Designing a small binder against ribosomal protein S7

Our target was ribosomal protein S7 from Hamiltosporidium, possibly just one domain of it.

Target sequence: MNLKGETDEQTELEKKISEIIEVNYSDKLKPEHKPLLDKIKLQLVPLQNKNILLIKIPDPVLCALRKFFTKFITKMRKIFSAYMIFVVRRADSYLTAKKKPNKELMEDLISNLCYPSVIKMRTTDVNLEGRLENAILERRSDFTEDDLEGMSAAFETLTEKKIRYTIGNY

Starting binder sequence: MDVDELLDELFKRLNADSYRAVVPPDKSEKLETRFIKVNFTDKDGEEMPLDIIAVRSAKKNSPFILTPRTDDPRVKAALKEIL

The predicted pose of the binder on its target:
């Protein structure tokens, strides 16, 4: 049972994405991972200029898709051209059983949102006004400022925590 | 104790103005490292930076060991009580 109010049953749009993966990439998936295509979920995250579509994919399927990620994401962007697309590992919760932040899952999400770019440095700035987390991407990242804002918005929606993404000089 | 909680406690005990913690870009597979700079103001109104290196085994959930780069005995004593 999905404790976050998210059901196991896929919407028609989620089924469409699962079908696209099966039709185009089934030979790249191990047979035992193919049933996990039914576990792909979508989440819409509003942003002022362009809505974000989060594609949440179970780990074994995601690992396979990352071997040809550019082809996959290009196809998703073409089909869902009105959206900013991010692909992340599906997680039921970013909290531990004690309702505290699950640091491992949050770090995984931080890196997933900017994939295939690499986070070269993380900083935390704390003062009397508050706390600011930063993820500094490698300089060869070709994300726009809107993309970086989208990553931040997606992270906050999923975790209720804030992070800023920037492109560094590395 | 998580490193963020440890640093927040240090921040409070030093009555600091700010701190910055950096996860370095060249990560070791054996060690987890943070570089920390704490800024506080002494009784005379001078800004005092304190550099700290925090290290732990990357493969164990062990506590971070904080190594301050200061000779100030007040800061060393406060760190001993926390660590």
């Amino acid at each position: 049972m999905n404790l976050k109010g998210e059901t196991d049953e896929q919407t028609e749009l989620e089924k469409k994405i699962s079908e696209i993966i099966e039709v185009n990439y089934s030979d790249k998936l191990k047979p035992e991972h193919k049933p996990l295509l039914d576990k792909i979920k979508l989440q819409l995250v509003p942003l002022q200029n362009k809505n974000i579509l989060l594609i949440k994919i179970p780990d074994p399927v995601l690992c396979a898709l990352r071997k040809f990620f550019t082809k996959f994401i290009t196809k998703m962007r073409k089909i869902f051209s009105a959206y900013m697309i991010f692909v992340v590992r599906r997680a039921d919760s970013y909290l531990t059983a004690k309702k505290k932040p699950n640091k491992e899952l949050m770090e995984d999400l931080i890196s997933n949102l900017c994939y295939p770019s690499v986070i070269k440095m993380r900083t935390t700035d704390v003062n009397l006004e508050g706390r600011l987390e930063n993820a500094i991407l490698e300089r060869r990242s070709d994300f726009t400022e809107d993309d970086l804002e989208g990553m931040s918005a997606a992270f906050e929606t999923l975790t209720e925590k804030k992070i800023r993404y920037t492109i560094g000089n590395y | 104790m998580d490193v963020d909680e440890l640093l927040d406690e240090l921040f409070k005990r030093l009555n600091a103005d700010s701190y910055r913690a950096v996860v370095p870009p060249d990560k070791s597979e054996k060690l987890e490292t943070r570089f920390i700079k704490v800024n506080f103001t002494d009784k005379d109104g001078e800004e005092m930076p304190l550099d700290i290196i925090a290290v732990r085994s990357a493969k164990k959930n062990s506590p971070f060991i904080l190594t301050p780069r200061t000779d100030d005995p007040r800061v060393k004593a406060a760190l001993k009580e926390i660590l």

Every structure I describe, and every effect on binding, was predicted by computer rather than measured.

We began with D17K, a charge reversal on the binder's first strand, where Asp17 only grazed the target's Val126, Asn127 and Leu128. The way I read the prediction, this swap was a non-event for binding. Lysine brushed the same residues just as lightly, so the charge probably had little to act on. The starting design remained our baseline, the best design so far.

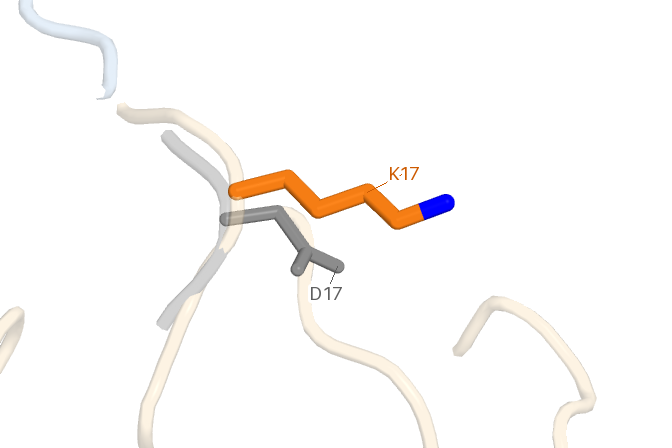
D17K, in the colours used for the close-ups (old side chain gray, new one orange, target residues blue), with no target residue near enough to draw. The close-ups each come from a single predicted structure, whose polar contacts are dashed; some don't hold up in repeat predictions, and the text doesn't count them.

The next step paired D17L with Y19V. While Asp17 sat at the fringe, the binder's Tyr19 lay against the target's Val126, made a backbone hydrogen bond with it, and also hydrogen bonded to the target's Arg131. Predicted target engagement was greatly reduced relative to the baseline. The binder could not be placed with any confidence, so I have no new contacts to describe. I suspect the short valine could not cover the surface that the ring had, but the leucine may share the blame. Neither swap was kept.

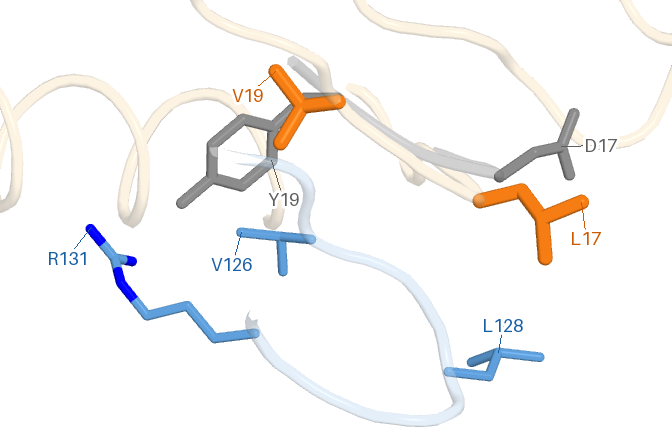
Y19V and D17L, with the target's Val126, Leu128 and Arg131.

Then came R20Y with A21F, on the same strand. The binder's Arg20 had a salt bridge to the target's Asp125, and Ala21 paired its backbone with the target's Thr124. After these swaps, the binder was predicted to hold on far more loosely than the baseline. Tyr20 merely rested against Asp125, while Phe21 kept the backbone bond and leaned on Thr124. The target's Arg131 traded the binder's Asp8 for Asp4 as its partner, and the binder's Val23 lost its packing against the target's Arg122. Giving up a charge pair and adding bulky rings may have unsettled the fit, though I cannot separate those effects. We dropped both.

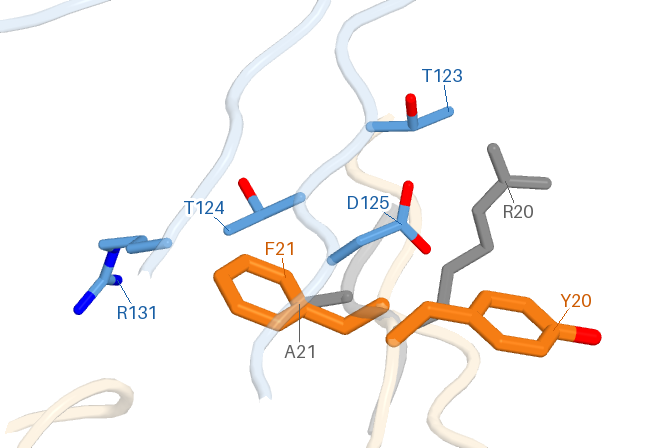
A21F and R20Y, with the target's Thr123, Thr124, Asp125 and Arg131.

R20D and V23I came next. Arg20 again started from its salt bridge with the target's Asp125, and the binder's Val23 had both a backbone hydrogen bond and side-chain contact with the target's Arg122. From what the model said, the pair likely diminished binding. Asp20 put a negative charge beside the negative Asp125, and Ile23 kept the backbone bond without the packing. Repulsion is the natural suspect, although the isoleucine was not tested alone. The baseline stood.

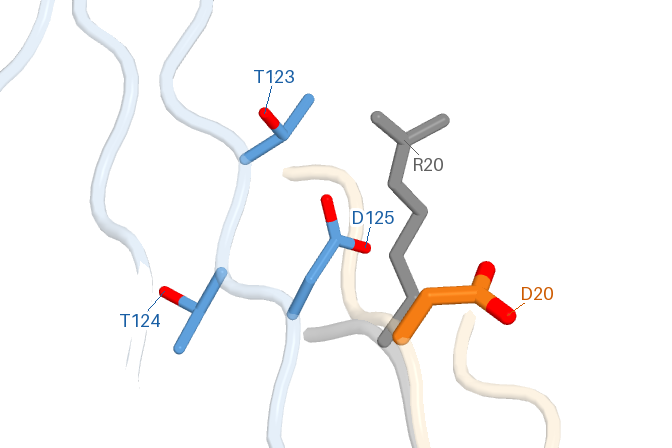
R20D, with the target's Thr123, Thr124 and Asp125.

F11L took us to the binder's first helix, where Phe11 rested on the target's Asn127 and Leu128. As I saw it, this was a predicted loss for binding. Leu11 only skimmed the target's Val126, and some new packing of the binder's Arg20 against Asp125 did not make up the difference. In this setting, the smaller side chain seems to have given up useful contact at the end of the target's strand. We kept the phenylalanine.

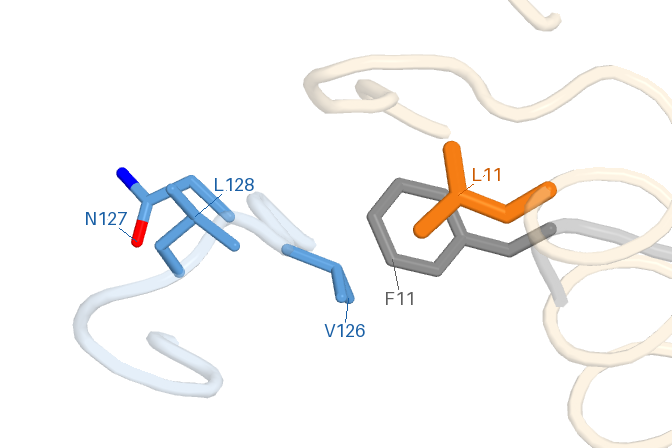
F11L, with the target's Val126, Asn127 and Leu128.

The following step combined F11Y with R20H, replacing the ring that sat on the target's Asn127 and Leu128 and the arginine that paired with its Asp125. Computed engagement of the target improved over the baseline. Tyr11 lay against Val126 and Asn127 and hydrogen bonded to the backbone of Leu128. His20 nestled against the target's Thr123 and Asp125 and hydrogen bonded to the latter, while the binder's Val23 lost its side-chain contact with Arg122. Both new residues offer a flat ring with a polar group, which plausibly suits this largely polar surface. The credit belongs to the pair, and both went into the new baseline.

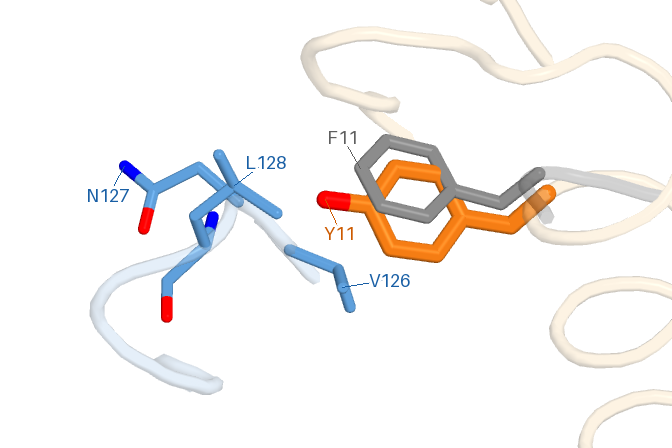
F11Y, with the target's Val126, Asn127 and Leu128.

P24Y changed the far end of the binder's first strand, where Pro24 made only glancing contact with the target's Lys120 and Met121. With this swap, the binder was expected to grip more tightly than the baseline. Tyr24 settled against Met121. Elsewhere, the binder's Arg56 gained a salt bridge to the target's Glu104, and its Pro25 came away from Lys120. My inference is that a side chain able to reach the methionine helped, and removing proline's backbone constraint may have helped too. Tyr24 joined Tyr11 and His20 in the baseline.

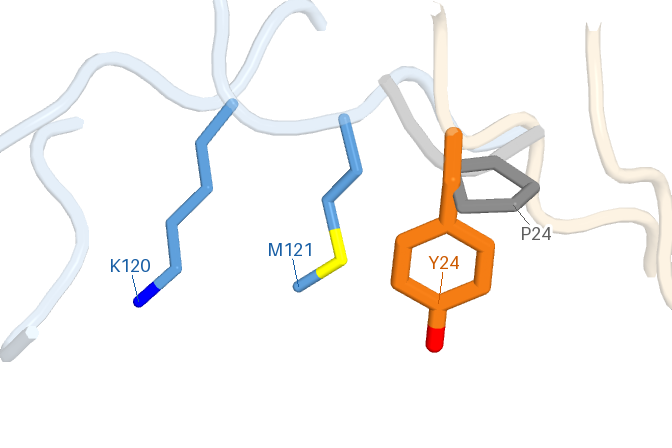
P24Y, with the target's Lys120 and Met121.

Next were Y11A and R56W. The binder's Tyr11 was lying on the target's Val126 and Asn127, and Arg56, on the binder's third strand, was paired with the target's Glu104. According to the model, these swaps likely weakened binding. Neither Ala11 nor Trp56 kept a lasting contact with the target. Alanine has little reach and tryptophan has no charge to offer a glutamate, so either loss could have contributed. Both swaps were set aside.

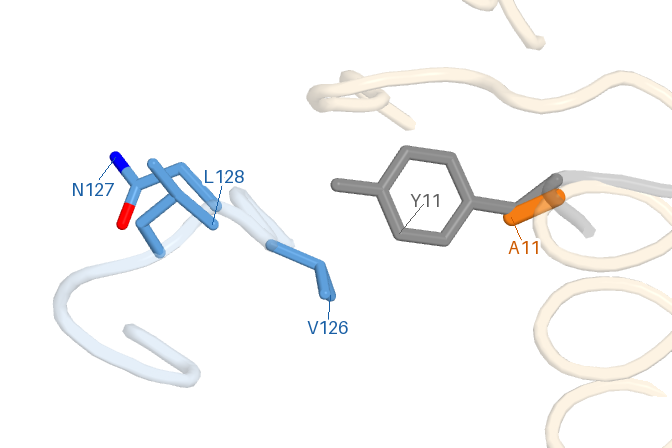
Y11A, with the target's Val126, Asn127 and Leu128.

Then we had D8E with Y24H. Asp8, on the binder's first helix, formed a salt bridge with the target's Arg131, and Tyr24 rested on the target's Met121. To my eye, the predicted binding was essentially unchanged. Glu8 preserved the salt bridge, the binder's Asp4 also reached Arg131, and His24 still lay on the methionine. Each replacement apparently did its predecessor's job, an acid for an acid and a ring for a ring. With no clear gain, the baseline stayed.

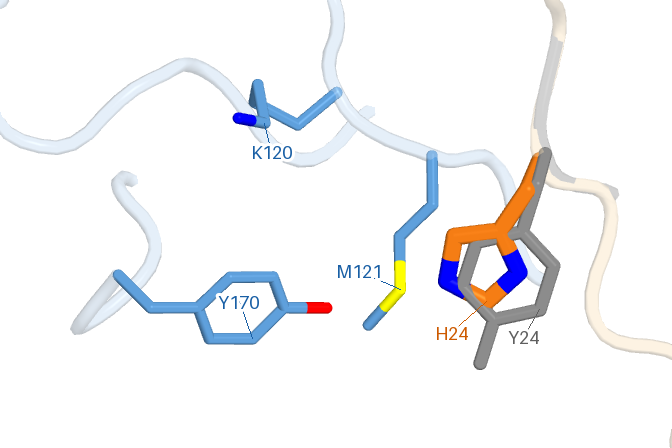
Y24H, with the target's Lys120, Met121 and Tyr170.

D71K reversed a charge in a binder loop, where Asp71 had no persistent contact with the target. Modelled engagement was comparable to the baseline. Lys71 found no partner either, so this position probably lay too far from the target for its charge to matter. The swap was not carried forward.

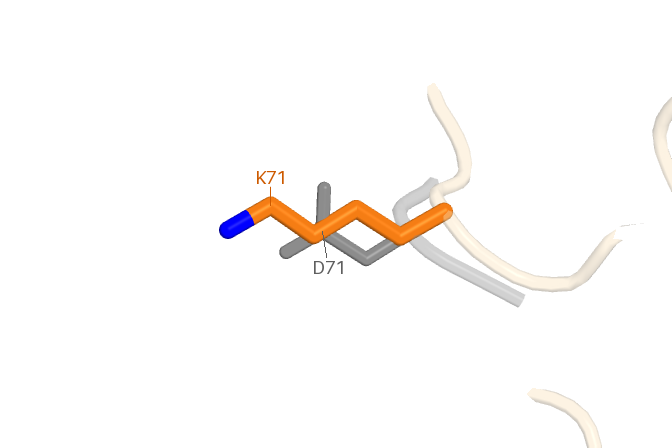
D71K, with no target residue close enough to be drawn.

D17K then came up again, this time on the baseline carrying Tyr11, His20 and Tyr24. The binder's Asp17 still only skirted the target's Val126, Asn127 and Leu128. After the swap, the binder was predicted to hold on about as tightly as before. Lysine stayed just as peripheral, which suggests that the sign of the charge here mattered little in either background. Asp17 remained.

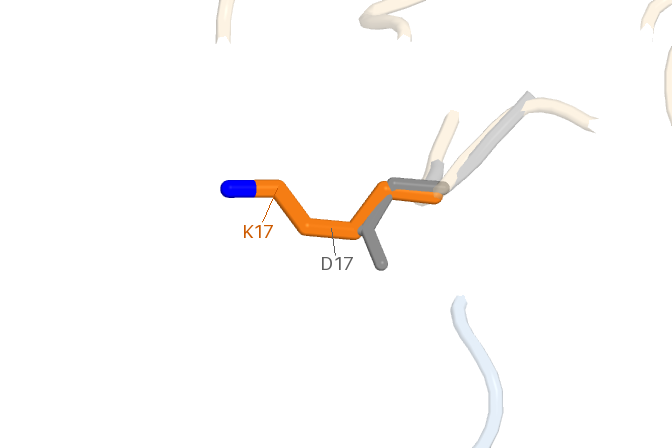
D17K on the updated baseline, with no target residue within drawing range.

Y19N was made on its own. In this baseline, the binder's Tyr19 lay against the target's Val126 and shared a backbone hydrogen bond with it. Going by the model, the swap likely diminished binding severely. Yet Asn19 kept both kinds of contact. The losses appeared nearby, where the binder's Asp8 let go of the target's Arg131 and Tyr11 came off Asn127. I infer that the large ring helped hold this part of the interface in register, including the neighbouring helix, in a way a small side chain could not. That would also fit the earlier result with valine. We kept the tyrosine.

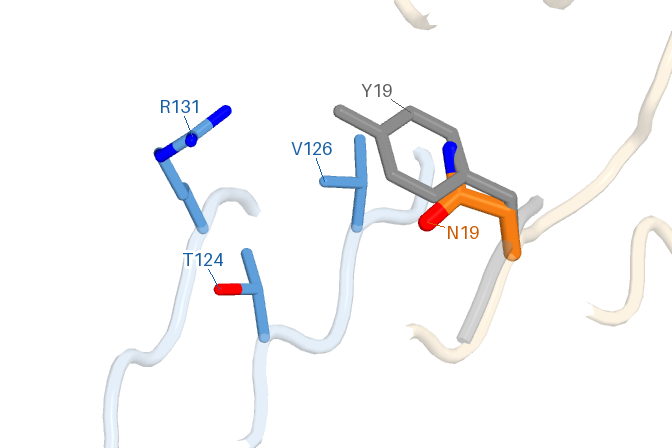
Y19N, with the target's Thr124, Val126 and Arg131.

The next step put H20R together with A21S. The binder's His20 touched the target's Thr123 and Asp125, hydrogen bonding to the aspartate, and Ala21 paired with the backbone of the target's Thr124. I read this one as a predicted loss for binding. Arg20 kept the packing and restored the salt bridge to Asp125, and Ser21 kept the backbone bond. The binder's Val23 regained the target's Arg122 and its Pro25 met Ile119 and Met121, but Arg56 lost the target's Glu104. Those contacts do not clearly explain the decline, and I cannot assign it to either swap. Restoring a salt bridge was evidently no guarantee, and the baseline held.

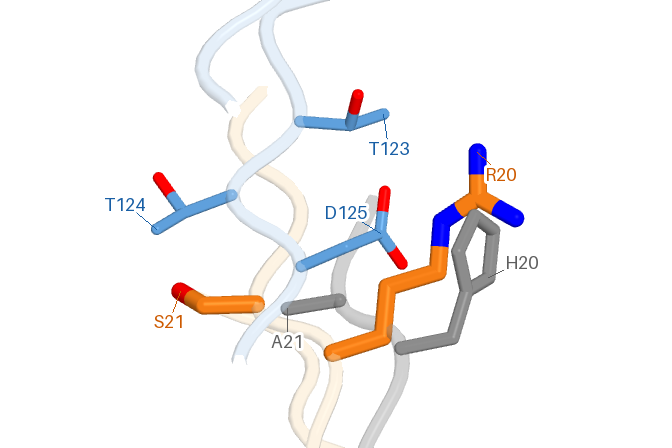
H20R and A21S, with the target's Thr123, Thr124 and Asp125.

Y11N and Y24Q exchanged two binder tyrosines for amides. Tyr11 had been resting on the target's Val126 and Asn127, and Tyr24 on its Met121. Predicted engagement came out about level with the baseline. Gln24 still lay against the methionine, so a ring appeared unnecessary there. Asn11, however, had no stable contact with the target, and the contacts do not explain why that was tolerated. It cautions us against calling the ring at position 11 essential, or blaming the earlier Y11A and R56W result on alanine alone. Neither swap was adopted.

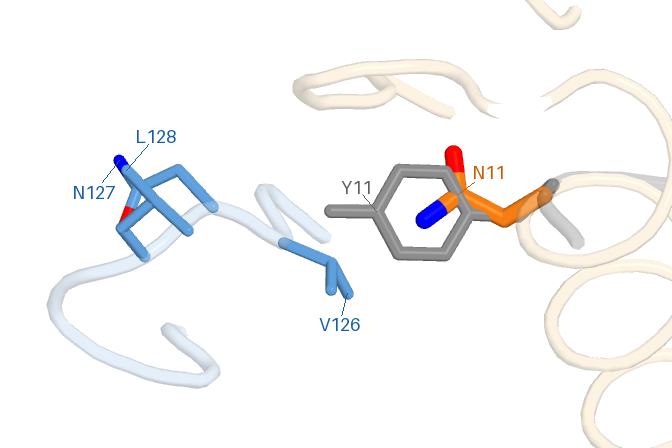
Y11N, with the target's Val126, Asn127 and Leu128.

V22E placed a charge on the binder's first strand, where Val22 sat against the target's Met121 and Thr123. Afterwards, the binder was expected to hold on about as firmly as the baseline. Glu22 lost the threonine but stayed against the methionine. Perhaps the carbon stretch of its side chain supplied enough packing while the charged tip stayed in water. We stayed with valine.

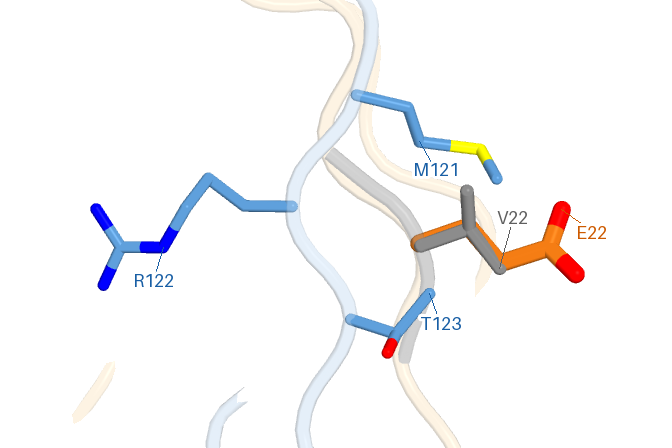
V22E, with the target's Met121, Arg122 and Thr123.

Y19F removed just the hydroxyl from the binder's Tyr19, the residue that packed against and backbone-paired with the target's Val126. From what the model said, this likely had no real effect on binding. Phe19 retained both interactions. Set beside the asparagine and valine results, this suggests that the ring was what counted and the hydroxyl was dispensable. The baseline kept Tyr19.

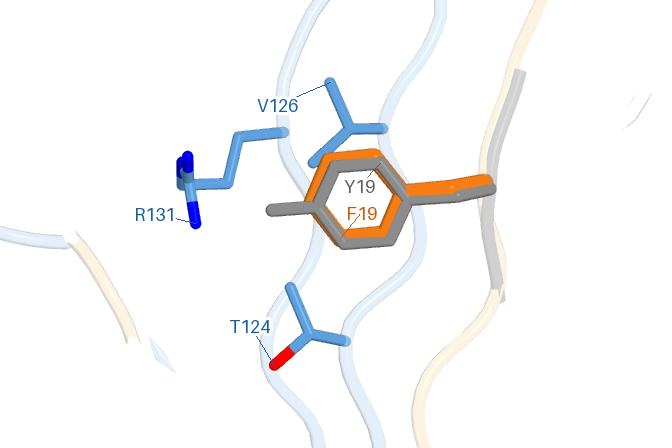
Y19F, with the target's Thr124, Val126 and Arg131.

L10V shortened a side chain in the binder's first helix, where Leu10 had no regular contact with the target. The way I see it, the swap was neutral for predicted binding. Val10 also stayed clear of the target, and although the neighbouring Tyr11 lost its contact with the target's Asn127, that small shift seemed to cost little. The baseline was unchanged.

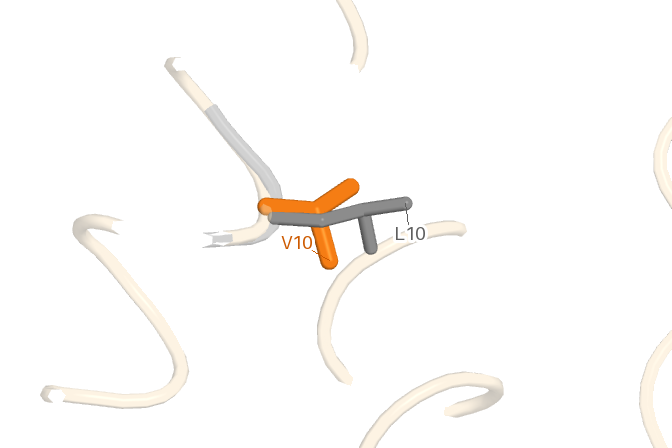
L10V, with no target residue near enough to be shown.

So the best design overall carried F11Y, R20H and P24Y. It was predicted to bind far better than the starting design, with a confidently modelled interface.

Final binder sequence: MDVDELLDELYKRLNADSYHAVVYPDKSEKLETRFIKVNFTDKDGEEMPLDIIAVRSAKKNSPFILTPRTDDPRVKAALKEIL

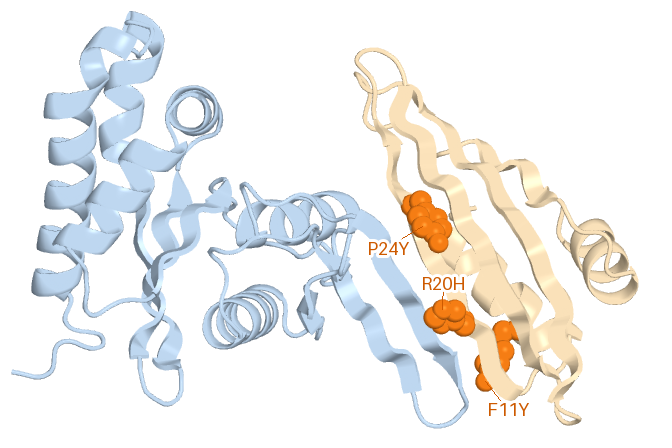
The whole final complex, with the target pale blue, the binder pale orange and the side chains that differ from the start as orange spheres.

What, then, does this target want? The predictions favor a binder strand running alongside the target's strand from Met121 to Asn127, with binder positions 19, 21 and 23 making backbone hydrogen bonds to Val126, Thr124 and Arg122. The clearest side-chain preference was an aromatic ring at position 19, either tyrosine or phenylalanine. At position 20, the predictions favored histidine against the target's Thr123 and Asp125, with alanine beside it at 21, though neither was tested in isolation. Position 24 did well with a side chain that reached the target's Met121, whether tyrosine or, in paired swaps, histidine or glutamine. Tyrosine at 11 was part of the best design, but the evidence for needing it was mixed.

Around that strand, the modelled interface used complementary charges. The binder's Asp2 and Asp4 faced the target's Lys103, an acid at position 8 faced Arg131, and Arg56 faced Glu104. The predictions argue against a small side chain at 19 and leucine at 11 and, less firmly because the swaps came in pairs, against an acid facing the target's Asp125, bulky rings at both 20 and 21, and giving up Arg56. The swaps L10V, D17K, V22E and D71K made little predicted difference, so those positions look like the places with room to vary.